# Substitutions in a minibinder against a Bacillus DinB-like protein

The target is a DinB-like domain-containing protein from Bacillus.

Target sequence, possibly one domain of the protein: MRKEDIIEEKSSFINWVNSLAQMDEELWFLPFREGSWGTADVVSHFITWDRFVISRRMPALLSKEEIPSEKIDADAMNMEAGQYARSGISKKMLISEFAEARKELLLLLEKLEPERFQELYPGRDMTIGQYFAGLIEHDHKHKKEIEDHWERYVKQTSRQ

Starting minibinder: MFSNLTPEERAEFLRSIIRELRTALEFIALFLASGPDPEERARMKRIQEALERIVDRLEAELRQ

This is the structural model for those sequences.
């Protein structure tokens, strides 16, 4: 995946997440299904994982060093993100924090030369472009999940 | 198979396997990040832990 496409895709989520401000509070916290995440949890999750990429991946990419072998505790990160989403933070503030985290990630991505995205990710058997393509696919999966959830909610409350 | 390799050829072979496993571990971490259902999560965590153990053993082999 090319640098320009990655930046465009990651950047597009700022406006889309801003549009979620139109959700009412019930929908914002309503789980997609019993025991699952809701929209608030996903937006907090985006912040958490953008900050992970910023702190634990981008420095090595910018310095052209190998990422240390470290074990990722996705459960702990996801649990903290869910707790934060339900800590009393407002929808408006959480959306604003996502926009800030994503903008910071985009500023770091701009520092990578375009040709780097066709080069191998240091210490991995994938290109830097493939790594970010995976992150973008993950973003779109959650976007579809939220949009389907919102559509169901609107239909249910409109008595169709 | 290893008896036909120089020490450096063996090390390069091990490093290539480690790179492939670490690549798989990056994508497993992204999958776990997505908040999968409890059954999918448990299954993928078992795979993650197994791959991490294999990487640890191969890294130890590189130090010999």
């Amino acid at each position: 995946m090319r640098k320009e496409d990655i930046i465009e895709e990651k950047s597009s989520f700022i406006n889309w997440v801003n549009s979620l401000a139109q959700m009412d509070e019930e929908l914002w916290f309503l789980p997609f299904r019993e025991g699952s995440w809701g929209t608030a949890d996903v937006v907090s999750h985006f912040i958490t994982w953008d900050r992970f990429v910023i702190s634990r991946r981008m420095p090595a990419l910018l310095s052209k060093e190998e990422i240390p072998s470290e074990k990722i505790d996705a459960d702990a990160m996801n649990m903290e993100a869910g707790q934060y989403a339900r800590s009393g933070i407002s929808k408006k503030m959480l959306i604003s924090e996502f926009a800030e985290a994503r903008k910071e990630l985009l500023l770091l991505l701009e520092k990578l030369e375009p040709e780097r995205f066709q080069e191998l990710y240091p210490g991995r058997d994938m290109t830097i472009g493939q790594y970010f393509a995976g992150l973008i696919e993950h973003d779109h999966k959650h976007k579809k999940e939220i949009e389907d959830h919102w559509e169901r909610y609107v239909k249910q409350t409109s008595r169709q | 198979m290893f008896s036909n390799l120089t020490p450096e050829e063996r090390a390069e072979f091990l490093r290539s396997i480690i790179r492939e496993l670490r690549t798989a571990l990056e994508f497993i971490a992204l999958f776990l990040a997505s908040g999968p259902d409890p059954e999918e999560r448990a299954r993928m965590k078992r795979i993650q832990e197994a791959l991490e153990r294999i990487v640890d053993r191969l890294e130890a082999e590189l130090r010999q």

All structures and binding outcomes here are computed predictions, not measurements.

## Step 1: Glu26→Arg and Glu52→Asp

In the binder's first helix, Glu26 forms salt bridges with target Arg57 and Arg124 and rests against Met126; in its second, Glu52 lies against target Lys71. Predicted annotation for the pair: strongly affinity-reducing. The starting design stays the parent, meaning the best design so far and the basis of the next step.

The variant cannot be placed reliably on the target, so its contacts are unknown. Repulsion between the new arginine and the target's arginines is the likely cause, though the paired change prevents firm attribution.

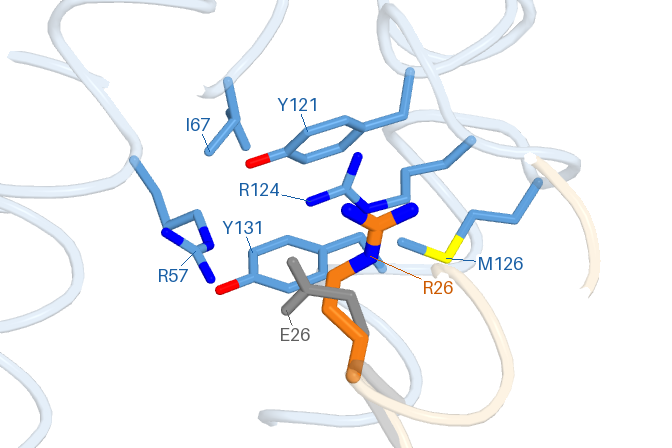
Glu26→Arg, overlaid on the parent's pose near target Arg57, Arg124 and Met126, with the old side chain gray, the new one orange and target residues blue. These views use one predicted model apiece and draw its polar contacts as dashes; the discussion ignores those that don't recur across predictions.

## Step 2: Arg22→Pro

Binder Arg22, in helix 1, touches target Arg124 despite their like charges. Taken on its own, Arg22→Pro appears to disfavor predicted binding heavily, and it is discarded.

No dependable binding geometry emerges. Proline lacks a backbone amide hydrogen and may distort the helix that carries much of the interface.

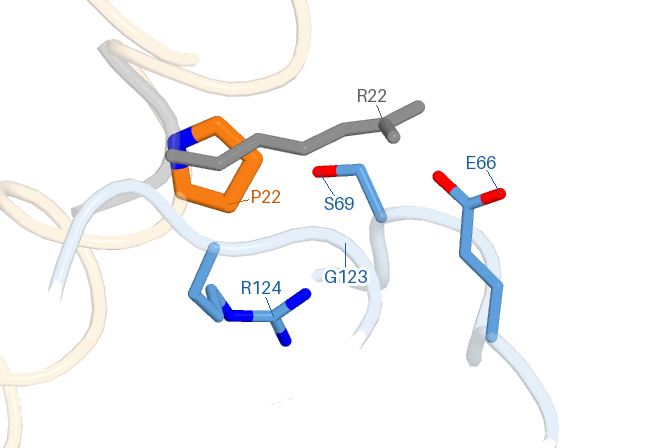
Arg22→Pro with target Glu66, Ser69, Gly123 and Arg124.

## Step 3: Lys45→Glu

Binder Lys45, in helix 2, makes a salt bridge with target Asp75. In terms of modelled binding, Lys45→Glu makes the binder inferior to the parent, which is retained.

Glu45 puts a negative charge beside the target aspartate. Exchanging attraction for repulsion probably outweighs a new hydrogen bond from binder Arg22 to target Ser69.

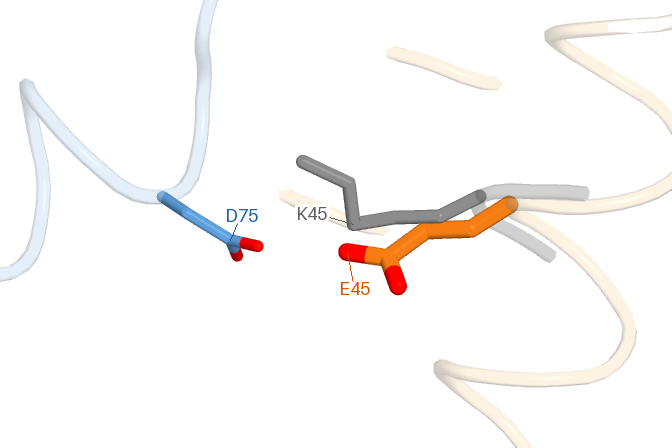
Lys45→Glu beside target Asp75.

## Step 4: Glu52→Asp and Glu59→Thr

Along binder helix 2, Glu52 leans on target Lys71 and Glu59 grazes target Ser69. The variant is expected to show binding on par with the parent and is not adopted.

Asp52 still reaches the lysine, while Thr59 has no persistent partner. The apparent tolerance for Asp52 points to Arg26 as the main liability in step 1.

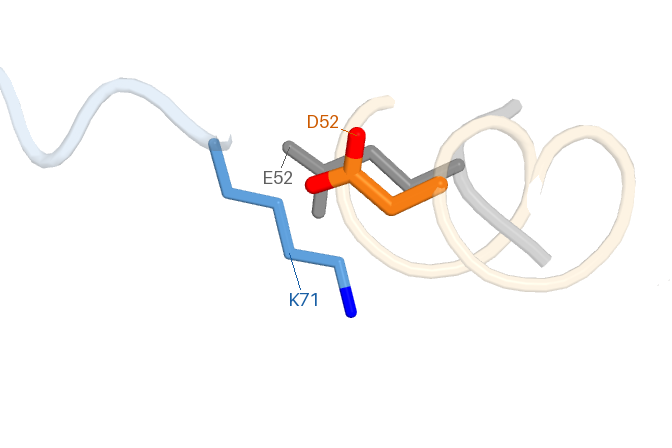
Glu52→Asp beside target Lys71.

## Step 5: Glu26→Gln and Glu59→Asn

Binder Glu26 pairs with target Arg57 and Arg124, whereas binder Glu59 only brushes target Ser69. The model suggests that these substitutions leave affinity lower than before, so the parent stands.

The variant's placement is too uncertain to assign contacts. Glutamine preserves glutamate's size without its charge, and position 59 tolerates a neutral residue in step 4, so the charge at 26 is probably what matters.

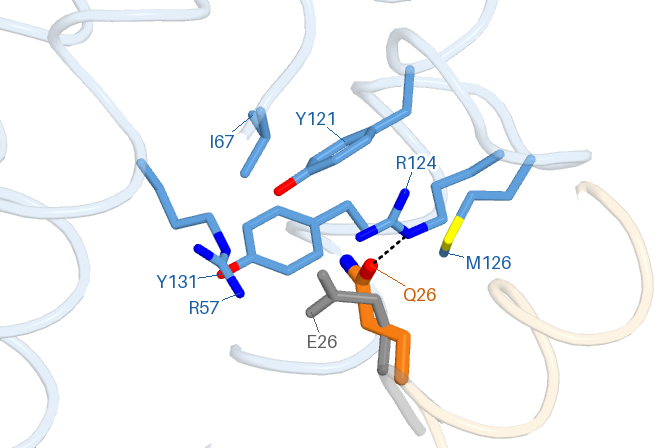
Glu26→Gln with target Arg57, Arg124, Met126 and Tyr131.

## Step 6: Arg41→Tyr

Binder Arg41, in helix 2, lies against target Asp75 in a salt bridge. Per the model, binding after Arg41→Tyr moves downward relative to the parent, and the substitution is dropped.

Tyr41 touches and hydrogen-bonds to the aspartate, but a neutral hydroxyl seems a poor replacement for a positive charge. Elsewhere, binder Ala33 loses its backbone hydrogen bond to target Asn78, while binder Arg22 gains a hydrogen bond to target Ser69.

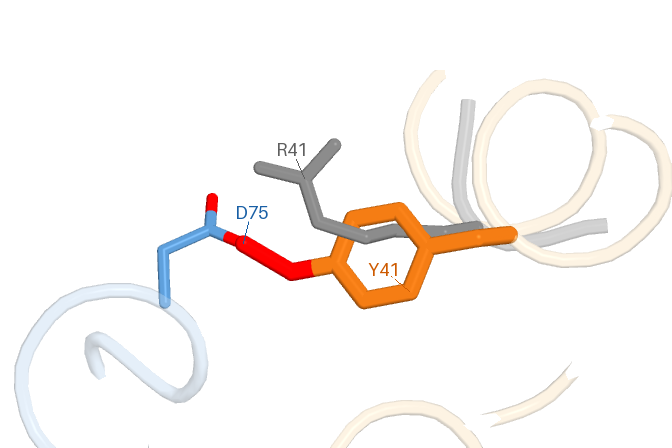
Arg41→Tyr beside target Asp75.

## Step 7: Leu30→Ile and Glu52→Leu

Binder Leu30, in helix 1, meets target Leu135, and binder Glu52 meets target Lys71. Predicted annotation for the pair: affinity-enhancing. This variant becomes the parent.

Ile30 keeps the leucine contact and adds target His138. Leu52 stays against target Lys71, although binder Asp56 loses its salt bridge to that lysine. Isoleucine's branching may fit the target helix better, and leucine may suit the lysine's hydrocarbon stem, but their contributions cannot be separated.

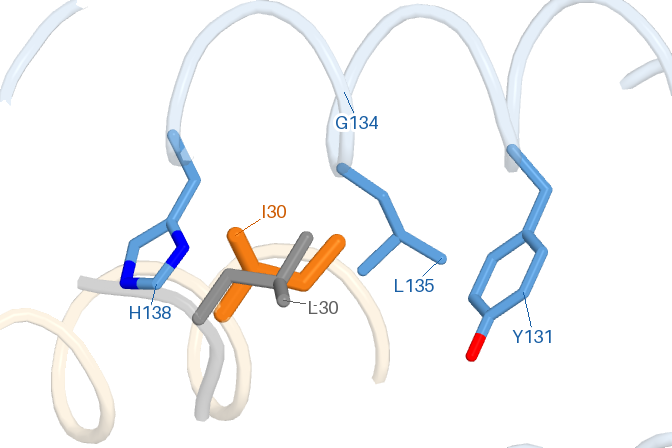
Leu30→Ile with target Tyr131, Gly134, Leu135 and His138.

## Step 8: Gln48→Leu

Binder Gln48, in helix 2, makes only glancing contact with target Lys71 and Ile72. On its own, Gln48→Leu appears to disfavor computed binding sharply, and the parent is kept.

Leu48 finds no stable partner. Binder Leu32 also loses its backbone hydrogen bond to target Asn78, and binder Leu52 leaves target Lys71. These losses suggest a shift in how the binder sits; the glutamine's own light contacts do not explain so large an effect.

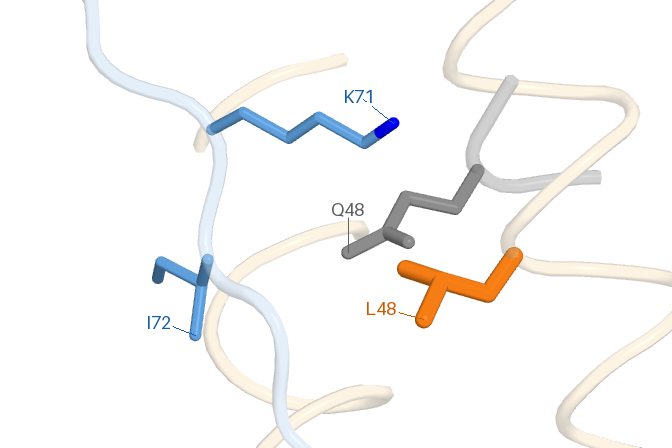
Gln48→Leu with target Lys71 and Ile72.

## Step 9: Ala29→Leu

In the parent's helix 1, Ala29 just reaches target Ile72. In terms of predicted binding, Ala29→Leu makes the binder superior to the parent, which it replaces.

Leu29 nestles against target Trp49, Phe52 and Ile72, and binder Glu26 gains contact with target Tyr131. The larger side chain probably covers a hydrophobic patch that alanine leaves mostly open. Here the gain belongs to a single substitution.

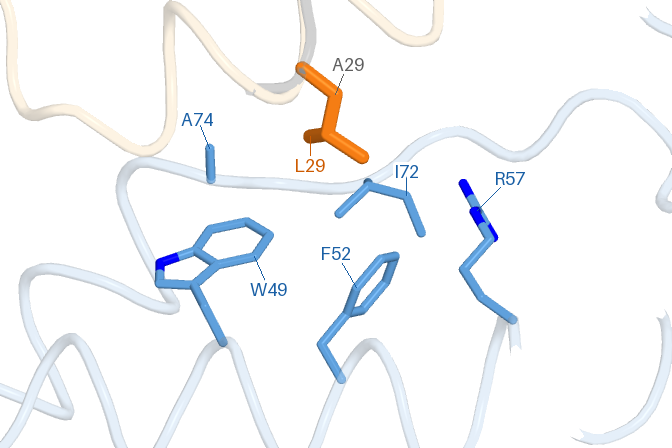
Ala29→Leu with target Trp49, Phe52 and Ile72.

## Step 10: Arg22→Tyr and Arg41→Ala

Binder Arg22 now forms a salt bridge with target Glu66, hydrogen-bonds to target Ser69 and touches target Pro68 and Arg124. Binder Arg41 still pairs with target Asp75. The variant is expected to show weaker binding than the parent and is set aside.

Tyr22 lies against target Pro68, Ser69 and Arg124 without the polar bonds, and Ala41 hardly reaches the aspartate. Either lost salt bridge could contribute, and step 6 independently supports a positive charge at 41.

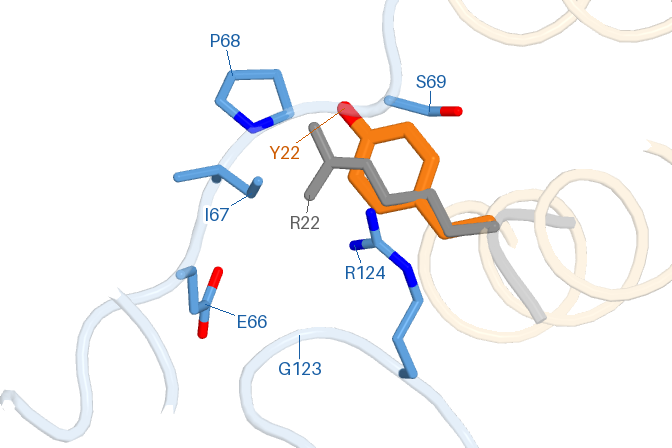
Arg22→Tyr with target Glu66, Pro68, Ser69 and Arg124.

## Step 11: Gly35→Tyr and Leu52→Gly

Gly35, in the loop between the binder's helices, skims target Trp37 and Asn78, while binder Leu52 rests on target Lys71. The model suggests that the pair lowers affinity, so neither substitution is kept.

Tyr35 makes fuller contact with the same neighbors, and binder Glu59 gains a hydrogen bond to target Ser69. However, Gly52 has no lasting contact, and binder Arg41 no longer fits closely against target Asp75. Glycine may cost both packing and helix stability, but the tyrosine's own effect is unresolved.

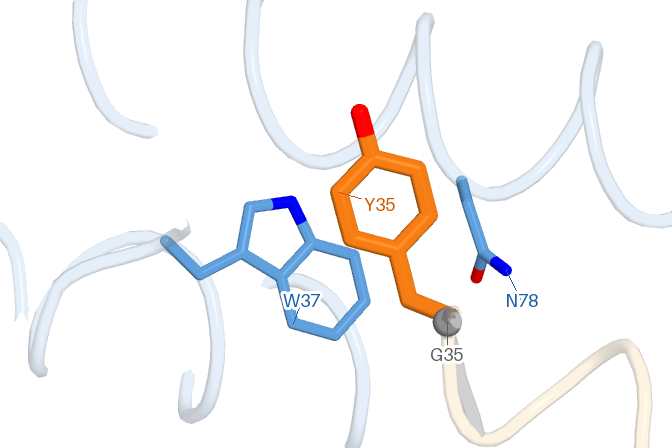
Gly35→Tyr with target Trp37 and Asn78.

## Step 12: Glu26→Asp and Glu49→Asp

Binder Glu26 bridges to target Arg57 and Arg124 and touches target Met126 and Tyr131. Binder Glu49, in helix 2, has no consistent partner. Per the model, binding after these substitutions moves upward, and the variant becomes the parent.

Asp26 preserves the salt bridges and the methionine contact, while its other packing shifts from target Arg57 and Tyr131 to Arg124. Asp49 gains a salt bridge with target Lys71, and binder Arg22 loses its hydrogen bond to target Ser69. The shorter acids may position their charges better, though neither can be credited alone.

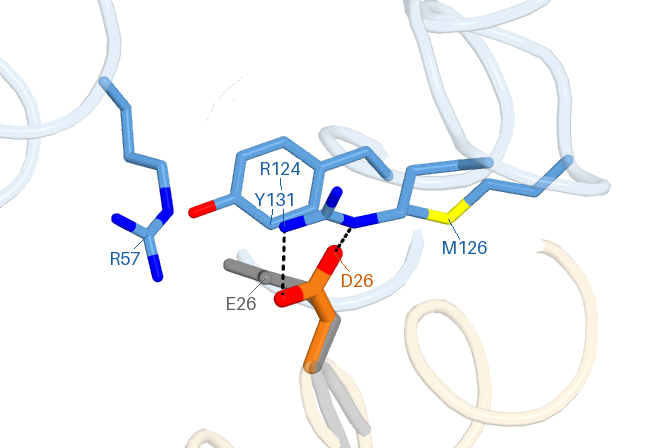
Glu26→Asp with target Arg57, Arg124, Met126 and Tyr131.

## Step 13: Arg19→Trp and Glu20→Leu

In binder helix 1, Arg19 lies along target Gly123 and Arg124, and Glu20 sits against the similarly charged target Asp125. Predicted annotation for the pair: roughly affinity-neutral. The parent is unchanged.

Trp19 keeps those neighbors, adds target Glu66 and forms a backbone-to-backbone hydrogen bond with target Asp125. Leu20 touches that aspartate without repulsion, and binder Arg22 hydrogen-bonds to the backbone of target Gly123. Binder Asp37, however, loses its salt bridge with target Arg33, which may offset the gains.

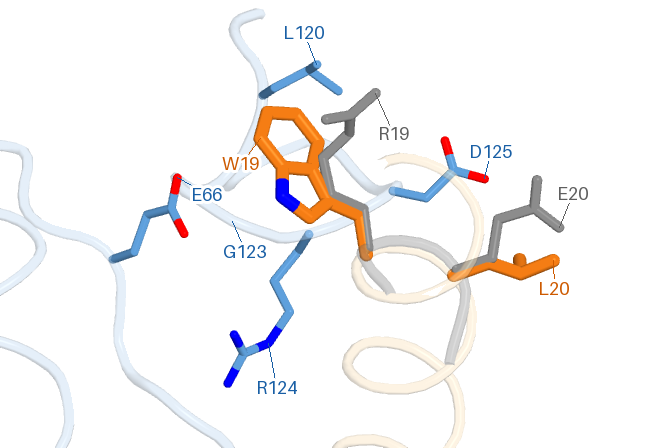
Arg19→Trp and Glu20→Leu with target Glu66, Gly123, Arg124 and Asp125.

## Step 14: Glu20→Pro

The parent's Glu20 again starts beside target Asp125. Taken alone, Glu20→Pro appears about binding-neutral in the model and is not carried forward.

Pro20 retains the aspartate contact, and binder Ile30 gains target Gly134. Relief of repulsion may balance a cost to the helix, but the contacts do not explain why proline is tolerated here and not at 22.

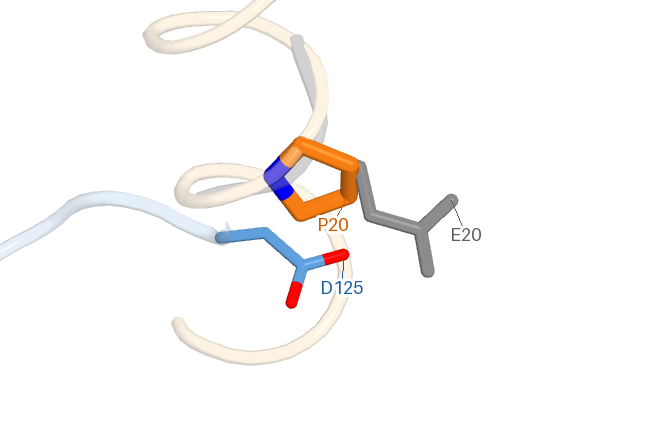
Glu20→Pro beside target Asp125.

## Step 15: Ala33→Ser

Near the end of binder helix 1, Ala33 touches target Trp49 and hydrogen-bonds through its backbone to target His45 and Asn78. The Ala33→Ser variant is predicted to bind about as well as the parent, which stays.

Ser33 preserves these interactions and adds a hydrogen bond to target His138. That bond may only repay the cost of removing water from the hydroxyl.

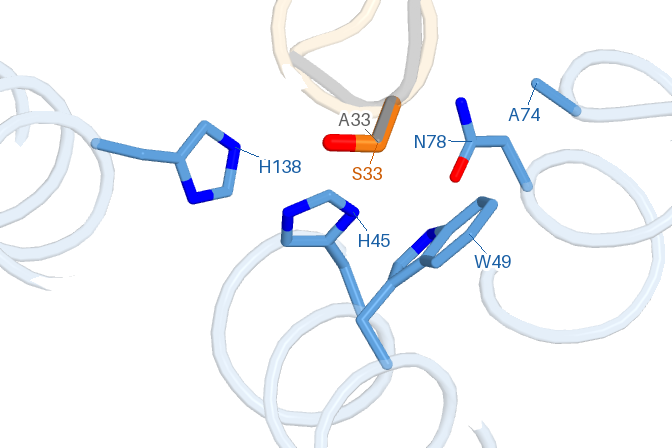
Ala33→Ser with target His45, Trp49, Asn78 and His138.

## Step 16: Phe27→Trp

Binder Phe27, in helix 1, rests on target Met126. The model suggests that Phe27→Trp leaves affinity about where it was, so phenylalanine remains.

Trp27 keeps the methionine contact and extends to target Gly134. The smaller ring probably supplies most of the useful packing already.

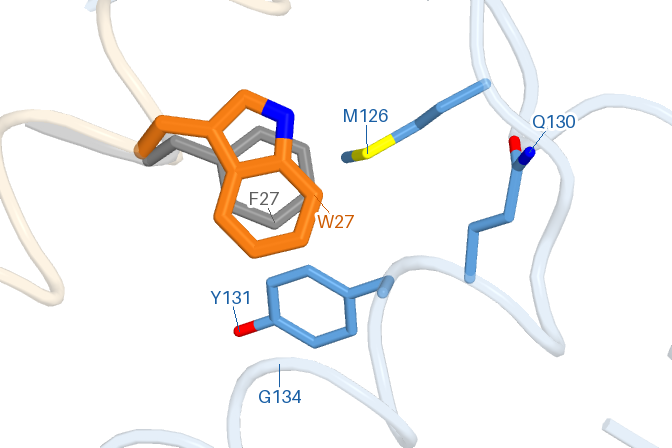
Phe27→Trp with target Met126, Gln130, Tyr131 and Gly134.

## The final design and what the target wants

The best design overall comes from step 12 and carries Glu26→Asp, Ala29→Leu, Leu30→Ile, Glu49→Asp and Glu52→Leu. Its interface is modelled with confidence, and its predicted binding is far better than the starting design's.

Final sequence: MFSNLTPEERAEFLRSIIRELRTALDFILIFLASGPDPEERARMKRIQDALLRIVDRLEAELRQ

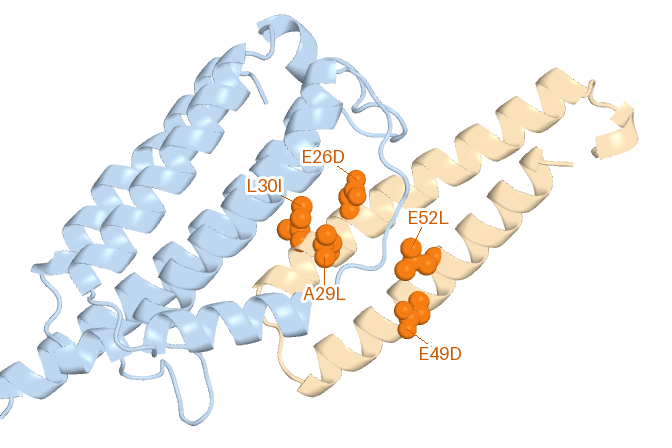
The final complex, with the target pale blue, the binder pale orange and side chains that differ from the start as orange spheres.

The predictions favor a hydrophobic face on binder helix 1: leucine at 29 against target Trp49, Phe52 and Ile72, an aromatic ring at 27 on target Met126, and a branched aliphatic residue at 30 by target Leu135 and His138. Alanine or serine suits position 33, whose backbone bonds to target His45 and Asn78.

Around that face, they favor complementary charges: an acid at binder position 26 for target Arg57 and Arg124, basic residues at 41 and 45 for target Asp75, and probably arginine at 22 for target Glu66. Binder Asp49 and Leu52 engage target Lys71, although these, like Asp26 and Ile30, are supported only by paired substitutions.

The predictions argue against removing or reversing the charges at binder positions 26, 41 and 45, and against proline at 22, leucine at 48 and possibly glycine at 52. The extra contacts offered by Trp19, Trp27 or Ser33 on the binder come with no clear predicted gain.